# Nanobody edits at the helical face of a DUF465 protein

The nanobody covers a mostly helical surface of a DUF465 domain-containing protein from Pseudomonadota, where methionine, isoleucine, leucine and phenylalanine side chains lie among arginines and acidic residues. All structures and outcomes here come from computation, not from experiment.

Target sequence: MRMNVDTDHPAANEPMPAQMRLSILKDRHRALDRELIDLQLQPLADQLHIRRLKREKLRLRDAIEFLKDEIVPDIDA

Starting nanobody: QVQLQESGGGLEQAGDSLRLSCAASGLTFSTYAMGWFRQAPGKEREFVAYIPSDGSNTYYTNSVKGRFTISRDNAKNTVYLQMNSLKPEDTAVYYCARPSDVFGLVAGKPAGYWGQGTQVTVSS

Predicted complex (target, then binder):
């Protein structure tokens, strides 16, 4: 009978899972959506700040699509 | 500039509880997920817990599930780690962290901003 290694010890390098990194990106994207809606309803909103958030949101969308491709392998080989 | 400052570390006995706090400044705290990491002597820094910007779905490394609770108070720009049922293997420097920027997360970096750390020591 093959004995398992001791499982009481946590893994020494337990990196953040790829699904969790994707969740963080999605969380940030949704948070920026809500902030942009609120800011664009304010008559004196800082337009430079709005432009910065819009650029970050675009980068987030691109990164989310890229990371999805890294996690879910293409099955039509 | 983003600044993160941890507090609440100390010397505890096994079975005790301790609450860490992390004050954030220089960022829009309420729109960022936040996390706790730790580094034991002679080991690499490891993930402990993560909380989304809205506080909805927390995530924990397996060794702390059921014992540690991450929470946040967006009005105070503060994230907390409640540590119950402490064990000697929880001994480490605990770091508050904000996630990496978009590029870093794609490249696999877990965090882009770190605090200075607070020492937690748990004796038998």
């Amino acid at each position: 009978m093959r004995m398992n290694v001791d499982t009481d010890h946590p893994a020494a390098n337990e990196p953040m899972p790829a699904q969790m990194r994707l969740s963080i990106l999605k969380d940030r994207h949704r948070a920026l959506d809500r902030e942009l809606i609120d800011l664009q309803l304010q008559p004196l909103a800082d337009q430079l700040h709005i432009r910065r958030l819009k650029r970050e949101k675009l980068r987030l969308r691109d990164a989310i699509e890229f990371l999805k491709d890294e996690i879910v392998p293409d099955i039509d080989a | 500039q983003v600044q993160l400052q941890e507090s609440g570390g100390g010397l505890e006995q096994a079975g005790d509880s301790l609450r860490l706090s992390c004050a954030a400044s220089g960022l829009t705290f309420s729109t960022y997920a936040m996390g706790w990491f730790r580094q034991a002597p002679g080991k690499e820094r490891e993930f402990v817990a993560y909380i989304p910007s809205d506080g909805s779905n927390t995530y924990y490394t397996n060794s702390v599930k059921g014992r540690f609770t991450i929470s946040r108070d967006n009005a105070k720009n503060t994230v907390y780690l409640q540590m119950n049922s402490l064990k000697p293997e929880d001994t480490a420097v605990y770091y508050c962290a904000r996630p990496s920027d978009v590029f870093g997360l794609v490249a696999g970096k877990p965090a882009g901003y770190w605090g200075q750390g607070t020492q937690v020591t748990v004796s038998s």

Numbering is sequential along each chain and follows no antibody scheme. In the starting design, which is the first lead, CDR1 hydrogen-bonds to target Arg28, CDR2 meets target Met20, Ile24 and Asp27, and CDR3 spans a patch that includes target Leu25, Leu60 and Phe66.

## Y32Q+Y50S+L105E

This variant is predicted to engage the target less strongly than the starting design. The edits remove binder Tyr32 from target Arg28, shrink binder Tyr50 over target Met20 and Ile24, and put a charge where binder Leu105 meets target Ile24 and Leu25. Lost nonpolar packing is a plausible cause, but no reliable pose emerges to confirm it.

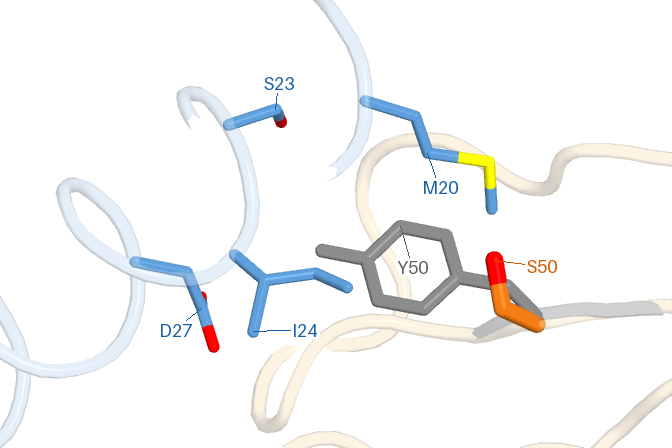
Y50S laid onto the earlier pose near target Met20 and Ile24, with the old side chain gray, the new one orange and target residues blue. Throughout, dashed lines are the polar contacts of just the one model drawn; only those that persist from model to model count as bonds in the text.

## Y50M+S53R+Y59V

This CDR2 variant's affinity is estimated to be lower than the current lead's. Binder Ser53 hydrogen-bonds to target Asp27, and arginine, despite its complementary charge, may be too bulky there. Binder Tyr50 also loses its ring, as does Tyr59, which has no steady contact. The variant cannot be placed confidently, so the cause stays open.

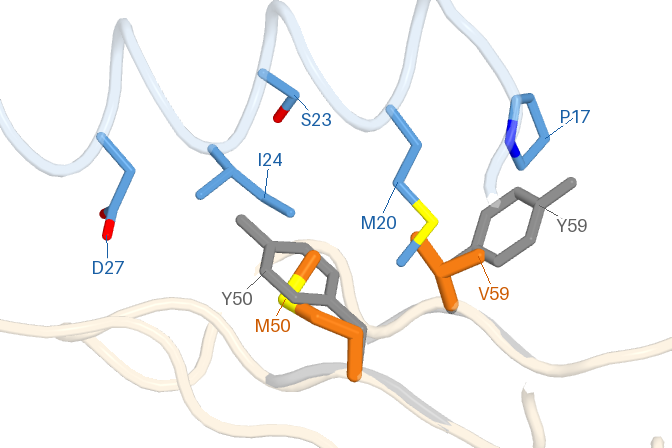
Y50M+Y59V laid onto the earlier pose near target Met20, Ser23 and Ile24.

## D54E+P99R+V102A

This variant is predicted to bind less strongly. In CDR3, a charge replaces Pro99 against target Ile24, and alanine shortens Val102, which touches target Leu25, Arg59 and Leu60. D54E keeps an acid at a position near target Asp27. The CDR3 edits seem ill-suited to nonpolar neighbours, though the new pose is uncertain.

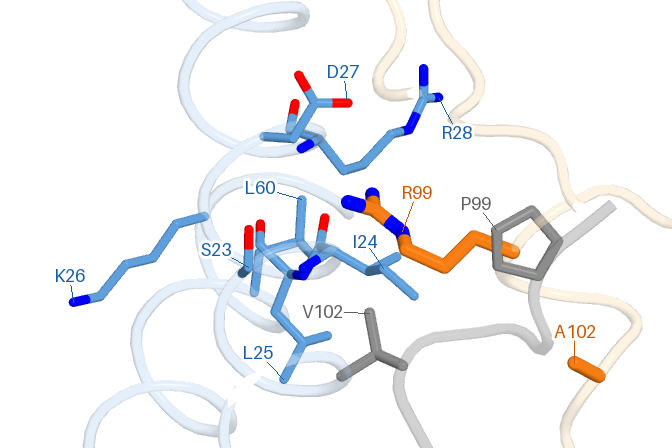
P99R+V102A laid onto the earlier pose near target Ile24, Leu25 and Leu60.

## D54N+L105I+G108V

As modelled, this variant engages the target less strongly than the current lead. D54N removes the like charge near target Asp27. However, L105I reshapes a side chain resting on target Arg21, Ile24 and Leu25, and G108V adds bulk beside that arginine. Branching close to the backbone may disturb CDR3, but there is no dependable pose to check.

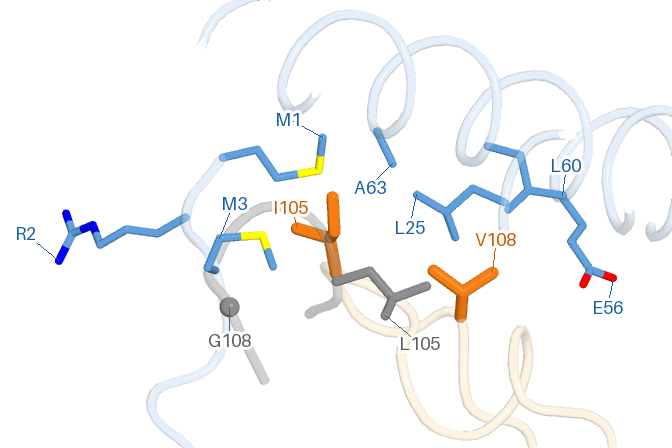
L105I+G108V with target Leu25, Leu60 and Ala63.

## P99F+V102P

This variant is expected to bind more strongly, and it becomes the current lead. Binder Phe99 keeps the contact with target Ile24 and also reaches Met16, as suits a larger hydrophobic side chain. Binder Pro102 retains only Leu60 of valine's target partners, but neighbouring Phe103 gains target Asp62 and Ala63. Moving the proline may reshape CDR3 favorably, although neither edit is tested alone.

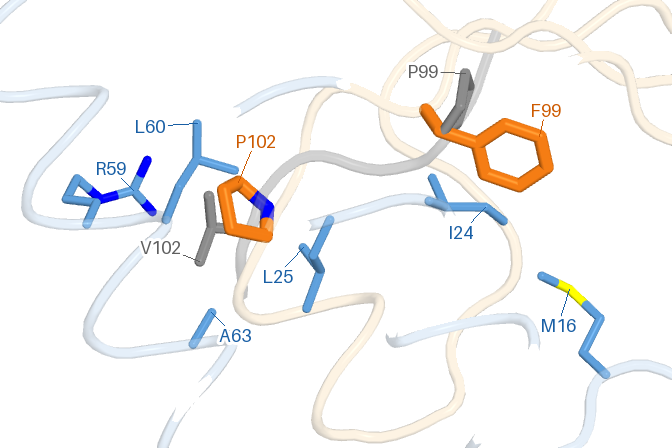
P99F+V102P with target Met16, Ile24 and Leu60.

## P102L+V106Y

This variant's estimated affinity is lower than the current lead's. Binder position 102 trades target Leu60 for Arg59. Binder Val106 has a backbone hydrogen bond to target Arg21 and lies against Ala63 and Phe66, whereas Tyr106 holds no lasting contact. The pose shifts and binder Phe103 loses packing too, suggesting that this stretch of CDR3 fits the larger pair poorly.

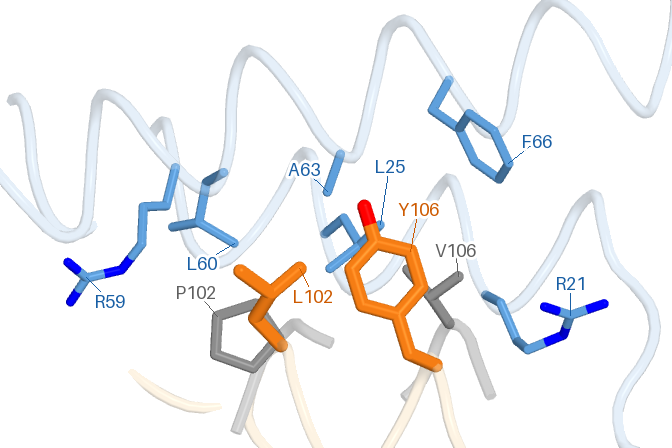
P102L+V106Y with target Arg21, Arg59, Leu60 and Phe66.

## P102Q+G108D

This variant is predicted to engage the target far less strongly than the current lead. Polar glutamine replaces binder Pro102 against target Leu60, and aspartate replaces binder Gly108, which grazes target Arg21. Losing both proline and glycine could alter the loop's shape, but the new contacts are unresolved.

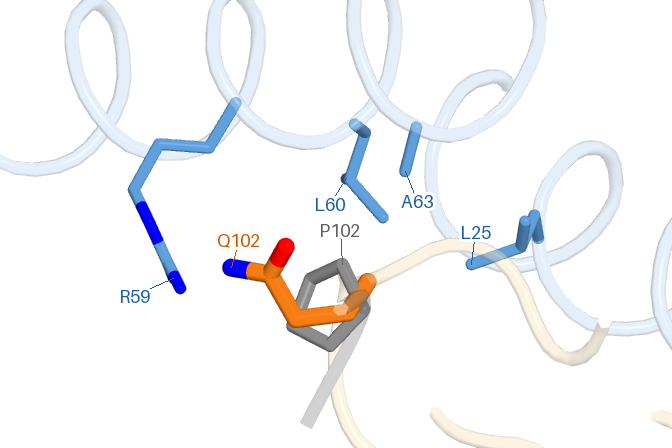
P102Q laid onto the earlier pose near target Leu25, Arg59 and Leu60.

## T31P+Y32T

This variant's affinity is estimated to be far lower than the current lead's. Both original CDR1 residues hydrogen-bond to target Arg28. Proline has no hydroxyl or backbone NH, and threonine lacks tyrosine's reach, so that network is plausibly lost. No trustworthy pose is found.

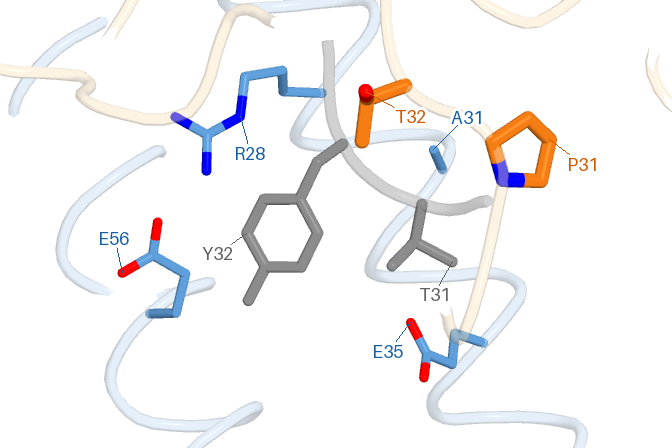
T31P+Y32T with target Arg28, Ala31 and Glu35.

## P52L+K109R

This variant is predicted to bind more strongly, and both edits carry forward. In CDR2, Pro52 only brushes target Asp27, while the longer Leu52 lies against both Ile24 and Asp27. Binder Ala33 also gains contact with target Ile24. Binder position 109 has no steady partner before or after, so the contacts point toward P52L without isolating it.

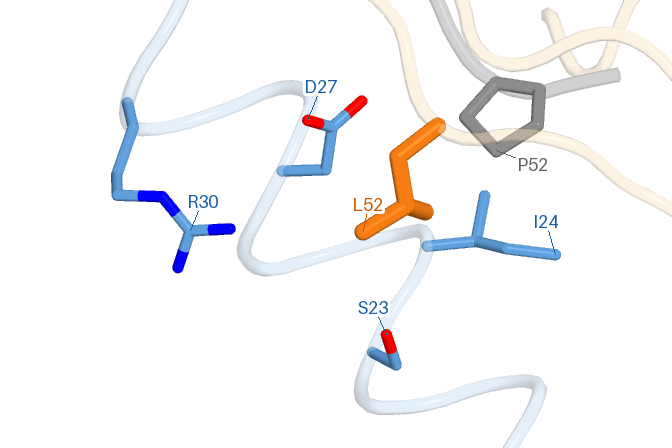
P52L with target Ile24 and Asp27.

## Y32D+P110F

As modelled, this variant engages the target far less strongly than the current lead. Binder Asp32 swaps tyrosine's hydrogen bond and packing for a salt bridge to target Arg28, and CDR3 Phe110 rests on target Met16, which proline hardly reaches. But the pose shifts: binder Thr31 loses a hydrogen bond to target Arg28, and binder Phe99 leaves target Met16 for Leu25, Arg28 and Leu60. The gains apparently fail to offset the disruption in CDR1.

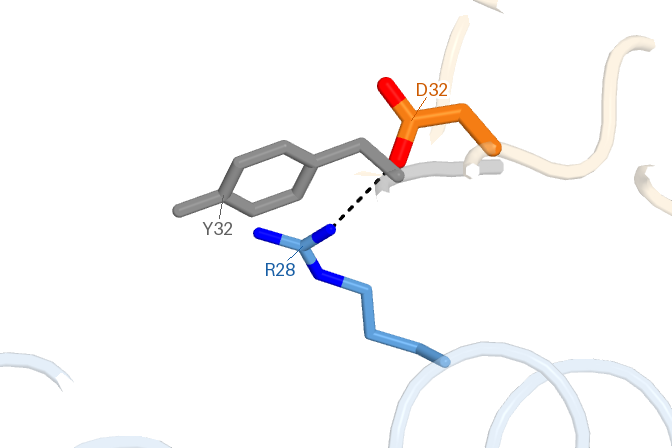
Y32D with target Arg28.

## T31S+Y32D

This variant's estimated affinity falls far below the current lead's. Binder Asp32 again pairs with target Arg28, but binder Ser31 only skims target Arg28 and Ala31, losing threonine's hydrogen bonds. In this background, a salt bridge seems a poor exchange for those bonds and the tyrosine ring.

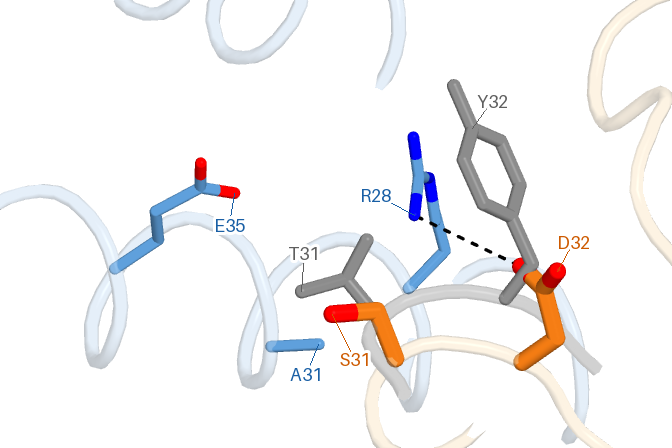
T31S+Y32D with target Arg28, Ala31 and Glu35.

## A33G+R98K+P110F

This variant is expected to bind more strongly, and it takes over as the current lead. CDR1 Gly33 gives up alanine's contact with target Ile24, binder Phe110 covers target Met16, and binder position 98 still has no steady partner. As the pose shifts, binder Phe99 moves from target Met16 to Arg28 and Leu60, and binder Asp101 forms a salt bridge with target Arg59. Removing a methyl group may allow this reseating, though the edits are not separated.

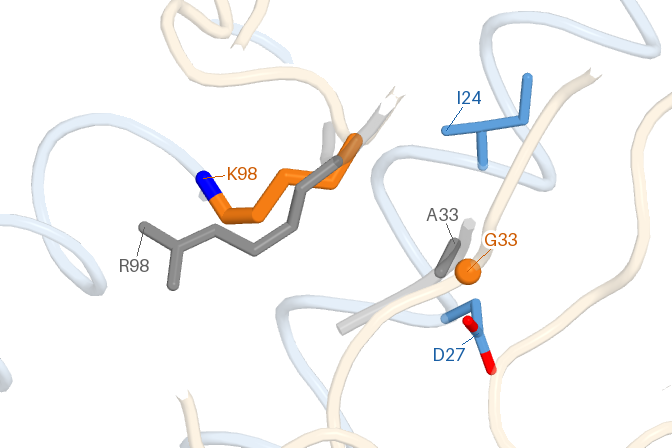
A33G+R98K with target Ile24 and Asp27.

## R109M+G112V

This variant is expected to engage the target less strongly than the current lead. Binder Met109 loses arginine's faint contact with target Pro10, and binder Val112 grazes target Met3 and Asn4 where glycine grazes Val5. Such marginal CDR3 contacts do not explain the result.

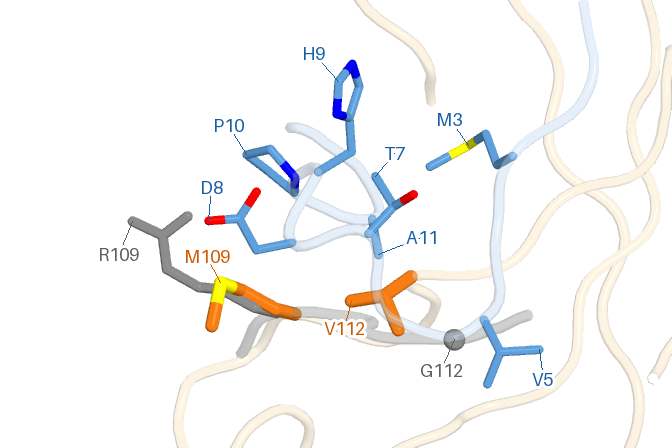
R109M+G112V with target Met3, Val5 and Pro10.

## G33A+L52P+F110P

This variant's affinity is estimated to be far lower than the current lead's. All three edits restore starting residues. Binder Pro110 still meets target Met16, but binder Pro52 and Ala33 scarcely reach target Asp27. The pose shifts, binder Phe99 retreats from target Arg28 and Leu60 to Met16, and binder Tyr59 loses a hydrogen bond to target Ser23. The replaced residues thus appear to help position others.

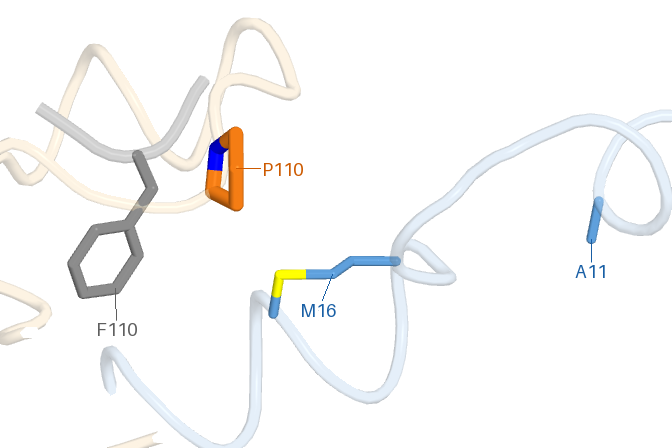
F110P with target Ala11 and Met16.

## L52Y+P102M+G108S

This variant is predicted to bind far less strongly. Binder Tyr52 adds target Ser23 to its Asp27 contact, and binder Ser108 settles against target Pro15 and Arg21. However, binder Met102 loses proline's hold on target Arg59 and Leu60. In the shifted pose, binder Phe99 leaves target Arg28 and Leu60, and binder Asp101 loses its salt bridge. These CDR3 losses likely outweigh the gains.

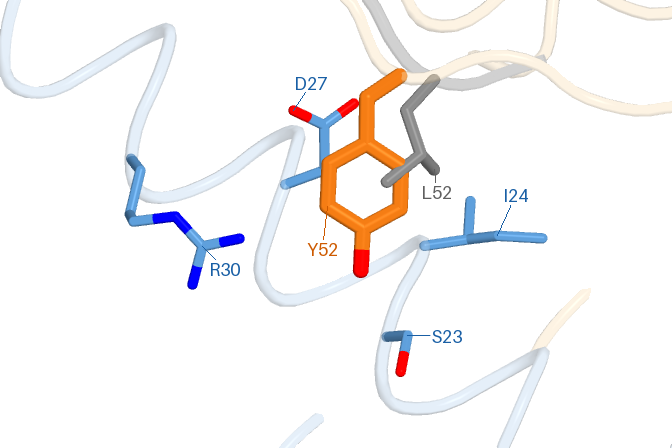
L52Y with target Ser23, Ile24 and Asp27.

## T31S+Y32D+A111V

This variant is predicted to engage the target more strongly than the current lead, and its edits are kept. Binder Ser31 sheds threonine's packing but retains the backbone hydrogen bond to target Arg28 and adds a hydrogen bond to Glu35. Binder Asp32 replaces tyrosine's contacts with a salt bridge to target Arg28, although binder Lys98 now brings a like charge close. CDR3 position 111 makes no steady contact either way.

T31S+Y32D fares far worse in the earlier background, so its value seems to depend on context. The difference could come from A33G+R98K+P110F, from an indirect effect of A111V, or from both.

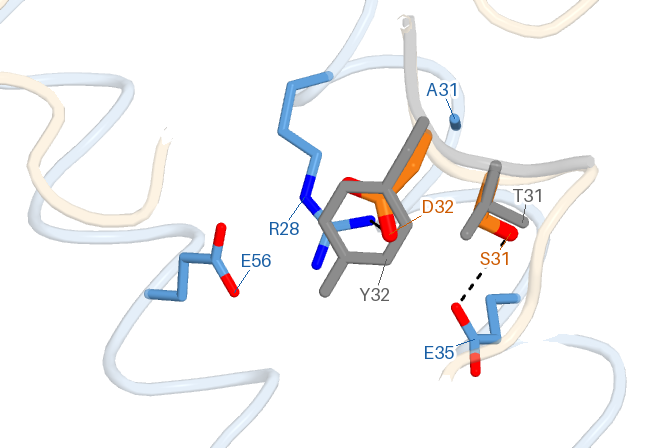
T31S+Y32D with target Arg28, Ala31, Glu35 and Glu56.

## The final design

The best design carries T31S+Y32D+A33G+P52L+R98K+P99F+V102P+K109R+P110F+A111V. It is predicted to bind far more strongly than the start, with a confidently modelled interface.

Final sequence: QVQLQESGGGLEQAGDSLRLSCAASGLTFSSDGMGWFRQAPGKEREFVAYILSDGSNTYYTNSVKGRFTISRDNAKNTVYLQMNSLKPEDTAVYYCAKFSDPFGLVAGRFVGYWGQGTQVTVSS

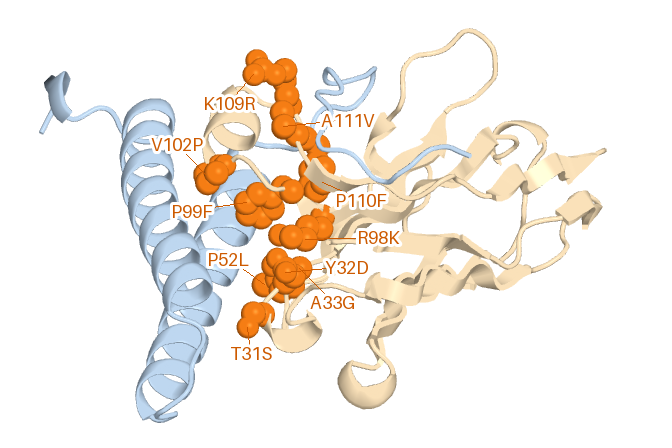
The final complex, with the target pale blue, the binder pale orange and side chains that differ from the start as orange spheres.

## What this target wants from a binder

The predictions favor a nonpolar CDR3 surface over target Ile24, Leu25, Leu60, Ala63 and Phe66. The binder supplies it with aromatic Phe99 and Phe103, compact Pro102, and aliphatic Leu105 and Val106, the last two also making backbone hydrogen bonds to target Arg21. Binder Gly33, Leu52 and Phe110 are favored as a group, while Phe47, Tyr50 and Tyr59 cover the target's Met16, Met20 and Ile24.

Around this core, the models favor polar partners: binder Ser53 for target Asp27, binder Asp101 for target Arg59, and hydrogen bonds from CDR1 to target Arg28. Binder Thr31 with Tyr32 provides these across several leads, whereas Ser31 with Asp32 is favored only alongside the other final edits.

Variants that replace binder Tyr50, Leu105, Val106 or Gly108, or put a longer side chain in place of Pro102, are all predicted to fare worse, though always with accompanying edits. The predictions also discourage gaining a salt bridge or peripheral contact at the expense of CDR3 packing or of binder position 31's hold on target Arg28.